Scientist: The target is a nucleotidyltransferase domain-containing protein from a candidate division NC10 bacterium.

Target sequence: MRKLPASARSLDTVNWISVAERETIGRFKRGLARVPGARVERVILFGSRARGAGNENSDLDLAVILSDDEGPYWRQIVDIATELNLEYEFRIRVSPLIVSHAKLLELWERERAISHAILVEGIEA

Starting minibinder: RKEELNKLAYDYAYRLAEKQFEIYGYSDEQIDKFLKYFNEIFAGKYFDDKNTLSKFFDFIFKFR

Predicted starting complex, target first:
Amino acid sequence: MRKLPASARSLDTVNWISVAERETIGRFKRGLARVPGARVERVILFGSRARGAGNENSDLDLAVILSDDEGPYWRQIVDIATELNLEYEFRIRVSPLIVSHAKLLELWERERAISHAILVEGIEA
Amino acid sequence: RKEELNKLAYDYAYRLAEKQFEIYGYSDEQIDKFLKYFNEIFAGKYFDDKNTLSKFFDFIFKFR
Repeated sequence: MRKLPASARSLDTVNWISVAERETIGRFKRGLARVPGARVERVILFGSRARGAGNENSDLDLAVILSDDEGPYWRQIVDIATELNLEYEFRIRVSPLIVSHAKLLELWERERAISHAILVEGIEA
Repeated sequence: RKEELNKLAYDYAYRLAEKQFEIYGYSDEQIDKFLKYFNEIFAGKYFDDKNTLSKFFDFIFKFR
């Protein structure tokens, strides 16, 4: 399997993501570990929050990169985020973008903006 | 309060759908058709409800 570019930064090294938001991302990741059969390679914060441009009103855009096709797992992953967002009454919003390794690599090779946002600007969560 | 929460949930759901469709290369016209049809199906529903959000995400997934 061809490799995706590695991100240079981790969530630990940025200071514009609040403690509550870090905890929420942690809860989301723990939920992912409970999805039977899902092989999550990486979780990447991307978008305005990764660039340091957004604020607390901006979504936490999290790319969930799966080794396999996302079809069997898509609903379960979205449900994890949905339950968190409802708990926080959408004051903290986890917005998952579920994508397979193969699909993301295709987008990267076609130079699509979304792949750059994830793989170049993104922060390993 | 209820109306504000519903708007936040709706706007969030819309943004999630747009990002998901971008991965599959949907045109603005295709997305507009989806949203028009979506509004007909989900008229009067509250998006701050887990069941409504789940049905919406099922609809997005099947539309793909």

All structures and outcomes here come from computational predictions of the interface, not from measurements.

What happens when the binder gets Y12F/K50E?

Colleague: The model finds it about as likely to bind as the starting design, which remains the parent. In helix 1, F12 keeps the ring against target F90, V94 and S95 but loses tyrosine's hydrogen bonds to target N85 and the V94 backbone. In helix 3, E50 turns a salt bridge with target E83 into a meeting of like charges.

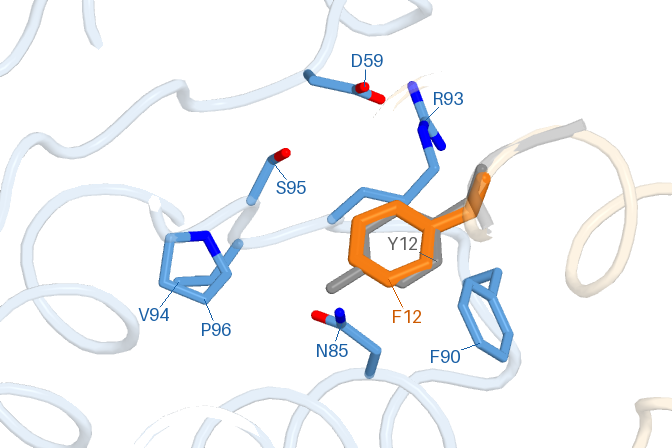
Y12F near target N85, F90, V94 and S95, with the old side chain gray, the new one orange and target residues blue. Each close-up shows one of several predicted models, with close polar atoms joined by dashes; the text counts only contacts that most of the models share.

Scientist: How about R15K/R64Y?

Colleague: The calculation has no real preference, so the parent stays. In helix 1, K15 preserves the salt bridge to target D59 and no longer sits near the target's positive R93. At the binder's tail, Y64 trades a salt bridge with target E70 for contact with target W74. Gains and losses may cancel.

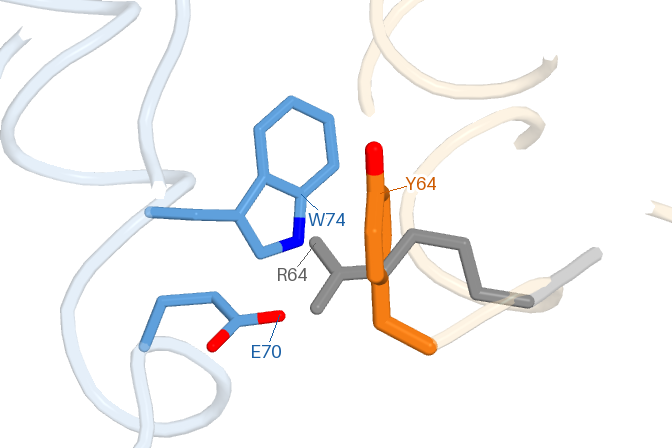
R64Y beside target E70 and W74, with the old binder overlaid on the new pose.

Scientist: What does Y12I/K19V do?

Colleague: That design is far less likely to bind, by the model, and is dropped. Helix 1 gives up the ring that lies against target F90 and the lysine that pairs with target D59 and D61. The binder cannot be placed reliably, so there are no new contacts to read, and neither change can be blamed alone.

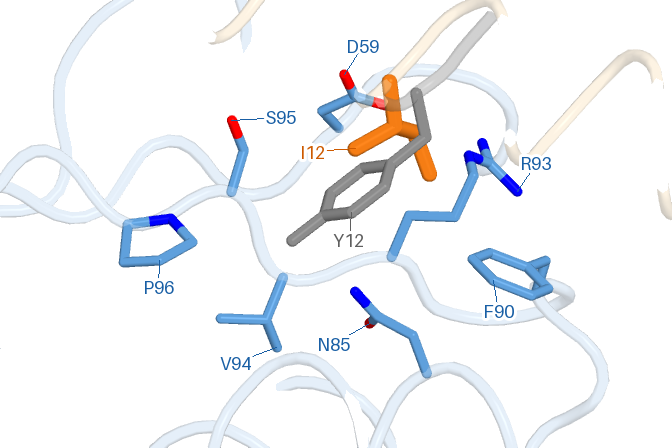
Y12I with target N85, F90, V94 and S95.

Scientist: And R1Y/Q20M?

Colleague: It comes out about level in the calculation and isn't kept. At the N-terminus, Y1 loses arginine's salt bridge to target E89. In helix 1, M20 still meets target W74 but lacks glutamine's hydrogen bond to the target's I98 backbone. Binder Y24 now bonds to that backbone, which may compensate.

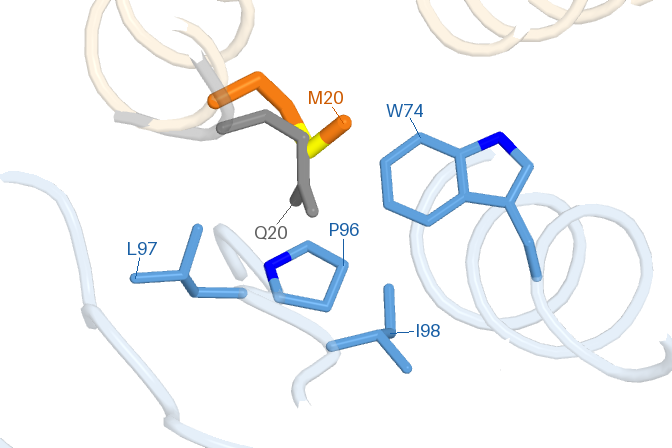
Q20M among target W74, P96, L97 and I98.

Scientist: What about Y12F alone?

Colleague: The predicted chance of binding is essentially unchanged, and the parent stands. The hydrogen bonds go, while the ring rests against target F90, R93, V94 and S95. This suggests the hydroxyl is dispensable in this parent, and that K50E makes little difference when paired with Y12F.

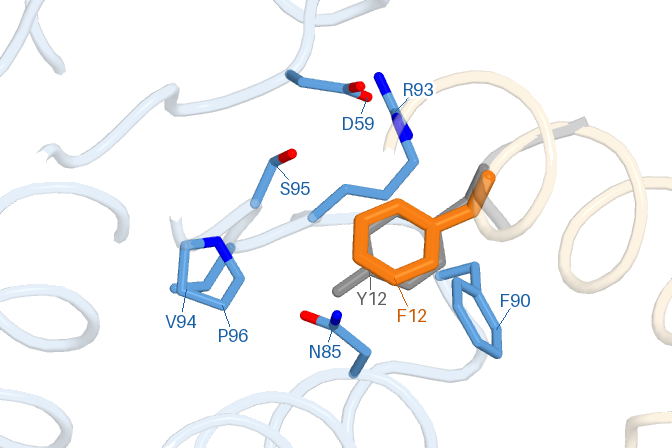
Y12F beside target F90, R93, V94 and S95.

Scientist: How does L16V/K33I fare?

Colleague: The calculation favors it, and it becomes the parent. In helix 1, L16 lies against target P96, whereas the shorter valine only grazes target S95 and P96. Binder Y12 switches its hydrogen bonding from target N85 and V94 to target T82. Position 33, in helix 2, has no stable target contact before or after. Valine may let helix 1 settle differently, but R15K/R64Y shows the same Y12 switch without benefit, so the contacts don't clearly explain the gain.

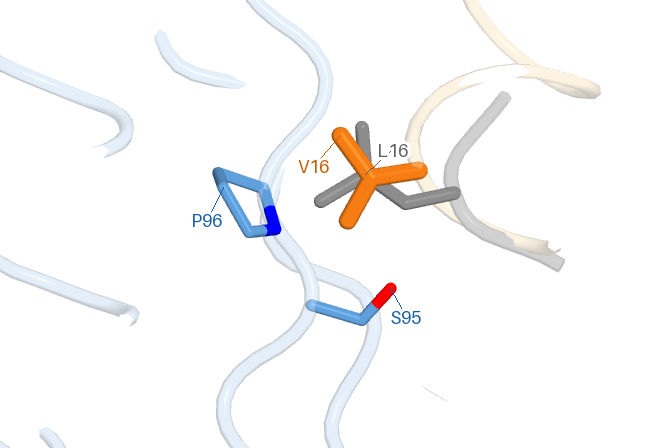
L16V next to target S95 and P96.

Scientist: What follows from Y12R/Q20G?

Colleague: It is strongly disfavored by the calculation and set aside. The parent's Y12 contacts target T82 and F90, and its Q20 contacts target W74 and I98, but the new design has no dependable docked position. Losing the ring could matter, as could putting flexible glycine into a helix.

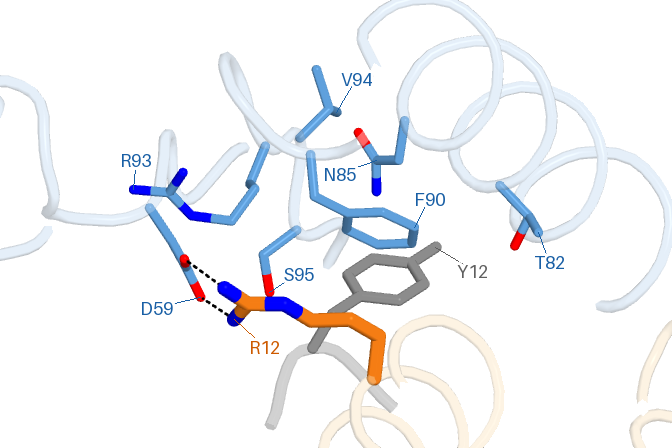
Y12R with target T82, N85, F90 and R93.

Scientist: And K19F?

Colleague: By the model, this design is more likely to bind, so it is the new parent. K19 lies along target F46 and L97, with a salt bridge to target D61 and a hydrogen bond to target S95. Phenylalanine forfeits those polar bonds but spreads across target F46, D61, S95, P96 and L97. This largely nonpolar patch appears to suit a broad ring better than a charge that is costly to pull out of water.

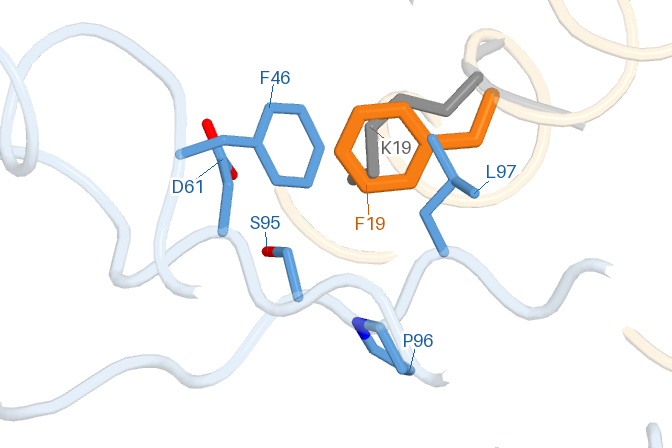
K19F among target F46, D61, S95, P96 and L97.

Scientist: What does R15K/K50R give?

Colleague: A design the calculation favors, and both changes carry forward. Binder R15 pairs with target D59 and touches target S95, whereas K15 forms salt bridges with target D59 and D61, the acid that K19F leaves unpaired. R50 keeps the contact with target L86 and adds a salt bridge to target E83 that the parent lacks. Better charge pairing is a plausible reason, though neither change is isolated.

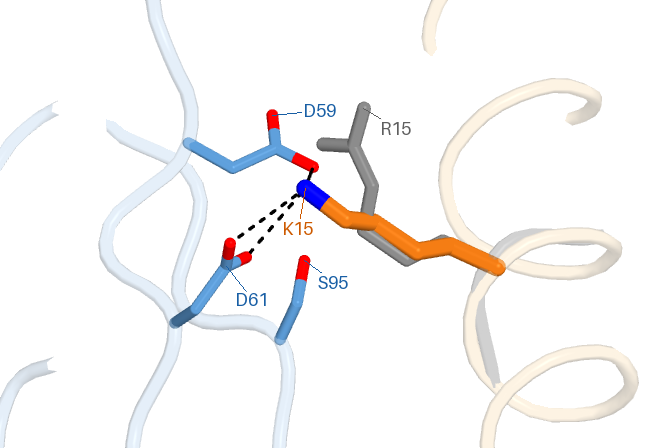
R15K near target D59, D61 and S95.

Scientist: How does I23V compare with that parent?

Colleague: The model makes it less likely to bind, so I23 stays. In helix 1, isoleucine reaches target L97, V99 and K103. Valine, a carbon shorter, no longer reaches V99, which probably leaves the patch less well filled.

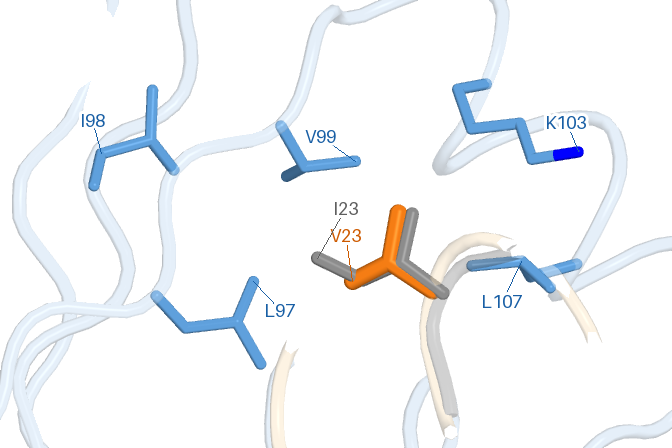
I23V beside target L97, V99 and K103.

Scientist: And the combination I23V/F57L?

Colleague: That is heavily disfavored in the calculation and discarded. V23 again misses target V99. In helix 3, L57 retains contact with target R75, V78 and T82 but loses phenylalanine's contact with target W74. The drop exceeds that for I23V alone, pointing to an added cost from removing the ring.

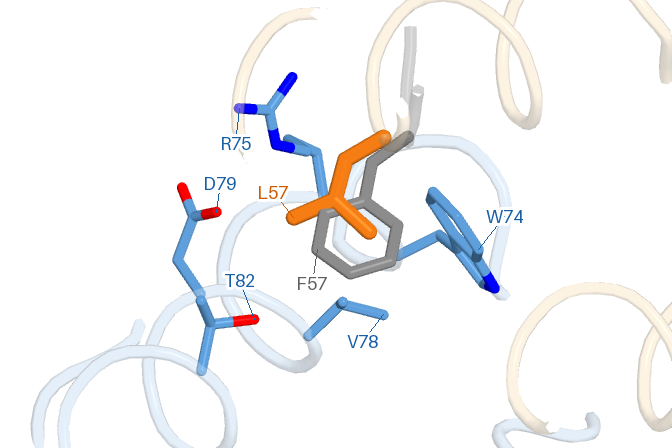
F57L among target W74, R75, V78 and T82.

Scientist: What happens with F61G?

Colleague: Binding becomes far less likely, by the model, and the parent is kept. F61, in helix 3, covers target G71 and W74, while glycine only brushes W74. The lost nonpolar surface is a likely cause, and glycine may also loosen the helix.

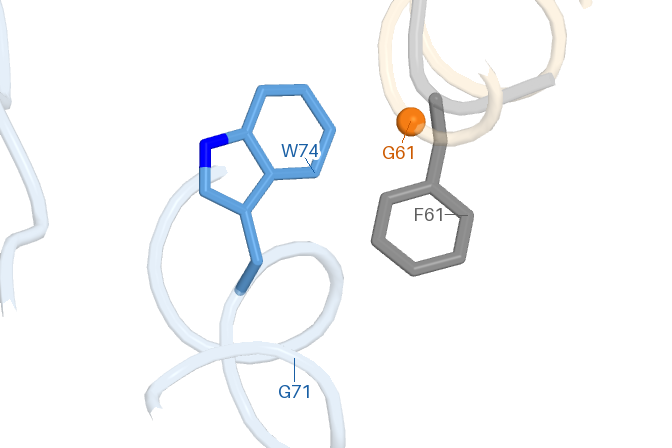
F61G next to target G71 and W74.

Scientist: What about K15R/I23V?

Colleague: The calculation disfavors it, so neither change is adopted. R15 keeps the salt bridges to target D59 and D61 and adds contact with target S95, while V23 loses target V99. The outcome resembles I23V alone, so valine could account for it, with no evident rescue by arginine.

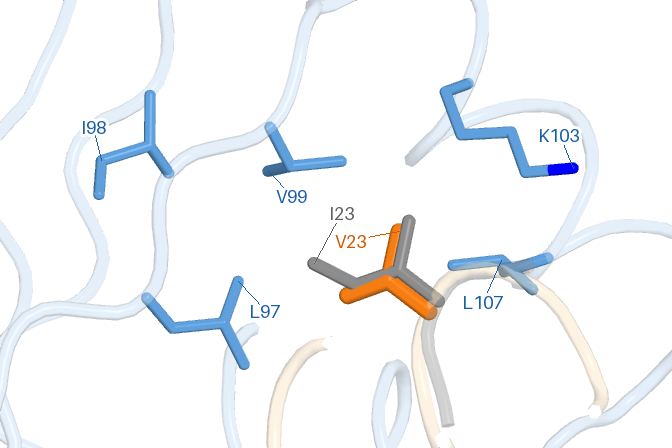
I23V with target L97, V99, K103 and L107.

Scientist: How does F57L do by itself?

Colleague: It is much less likely to bind, according to the model, and F57 stays. Leucine again touches target R75, V78 and T82 but not W74, and binder E22 loses contact with target I114. Being hydrophobic seems insufficient here, and the ring's reach to the tryptophan probably matters.

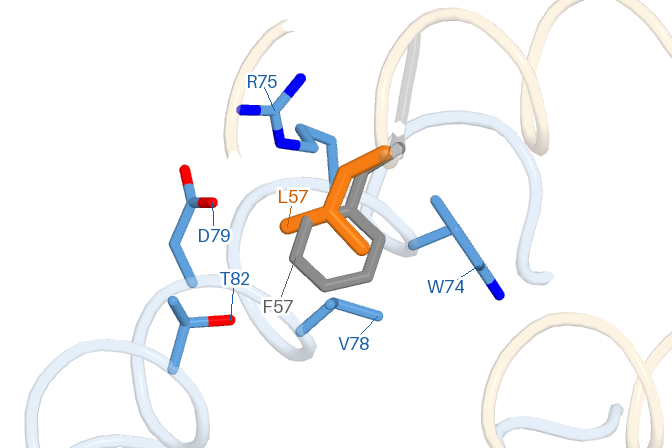
F57L beside target W74, R75, V78 and T82.

Scientist: And D49V?

Colleague: It is disfavored by the calculation and left behind. D49 sits in a binder loop without lasting target contact, and valine only skims target L86. Meanwhile binder L53 loses target L86, and binder F57 loses target T82, although binder R1 gains a salt bridge to target E89. Aspartate often stabilizes the start of a helix, so replacing it may disturb helix 3.

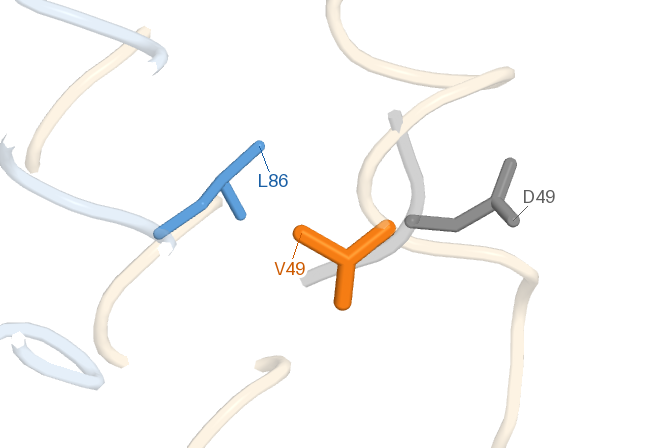
D49V near target L86.

Scientist: What is the result for I23V/Y26M?

Colleague: The model rates it less likely to bind than the parent, which stays. V23 once more falls short of target V99, and binder loop position 26 makes no persistent target contact with either side chain. Binder Q20, F57 and F61 also lose their respective contacts with target W74, T82 and G71. Since I23V is disfavored alone, the part played by Y26M is unclear.

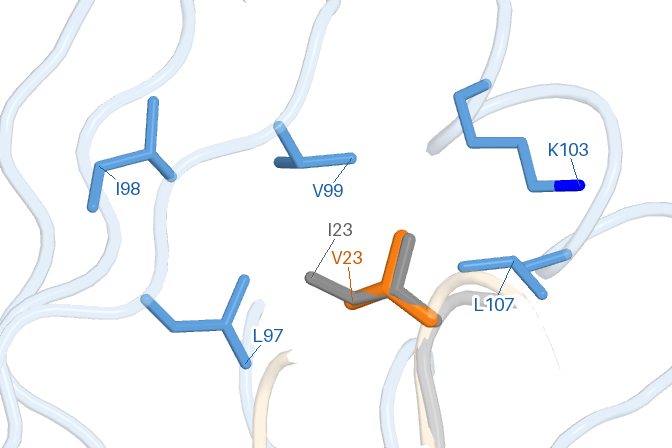
I23V among target L97, I98, V99 and K103.

Scientist: Which design is best overall?

Colleague: The one carrying R15K/L16V/K19F/K33I/K50R. By the model it is far more likely to bind than the start, and its interface is predicted with confidence.

Its sequence: RKEELNKLAYDYAYKVAEFQFEIYGYSDEQIDIFLKYFNEIFAGKYFDDRNTLSKFFDFIFKFR

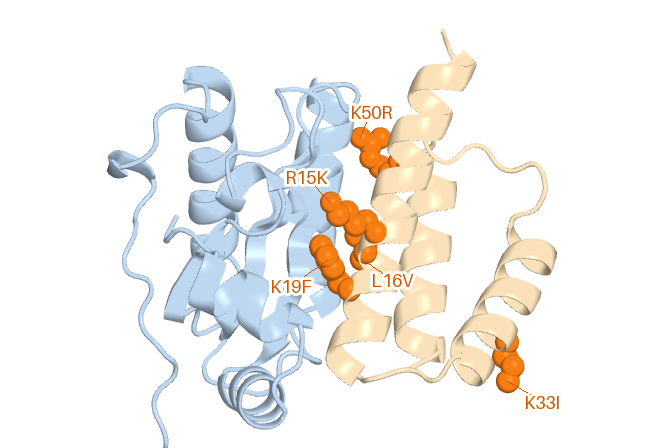
The whole final complex, with the target pale blue, the binder pale orange and side chains that differ from the start as orange spheres.

Scientist: So what does this target want from a binder?

Colleague: The predictions favor large nonpolar side chains along helices 1 and 3. Binder F57 and F61 both meet target W74, binder F19 covers the patch around target F46 and L97, and binder I23 reaches target V99. Binder position 12 appears to suit an aromatic ring against target F90, with tyrosine and phenylalanine comparable in the starting design.

Around that core, the favored design places K15 by target D59 and D61, R50 by target E83, and a compact valine at 16, though each arrives alongside another change.

The predictions argue against shrinking binder positions 23, 57 or 61, and against valine in place of the loop's D49. They also disfavor isoleucine or arginine at 12, at least when paired with K19V or Q20G, respectively.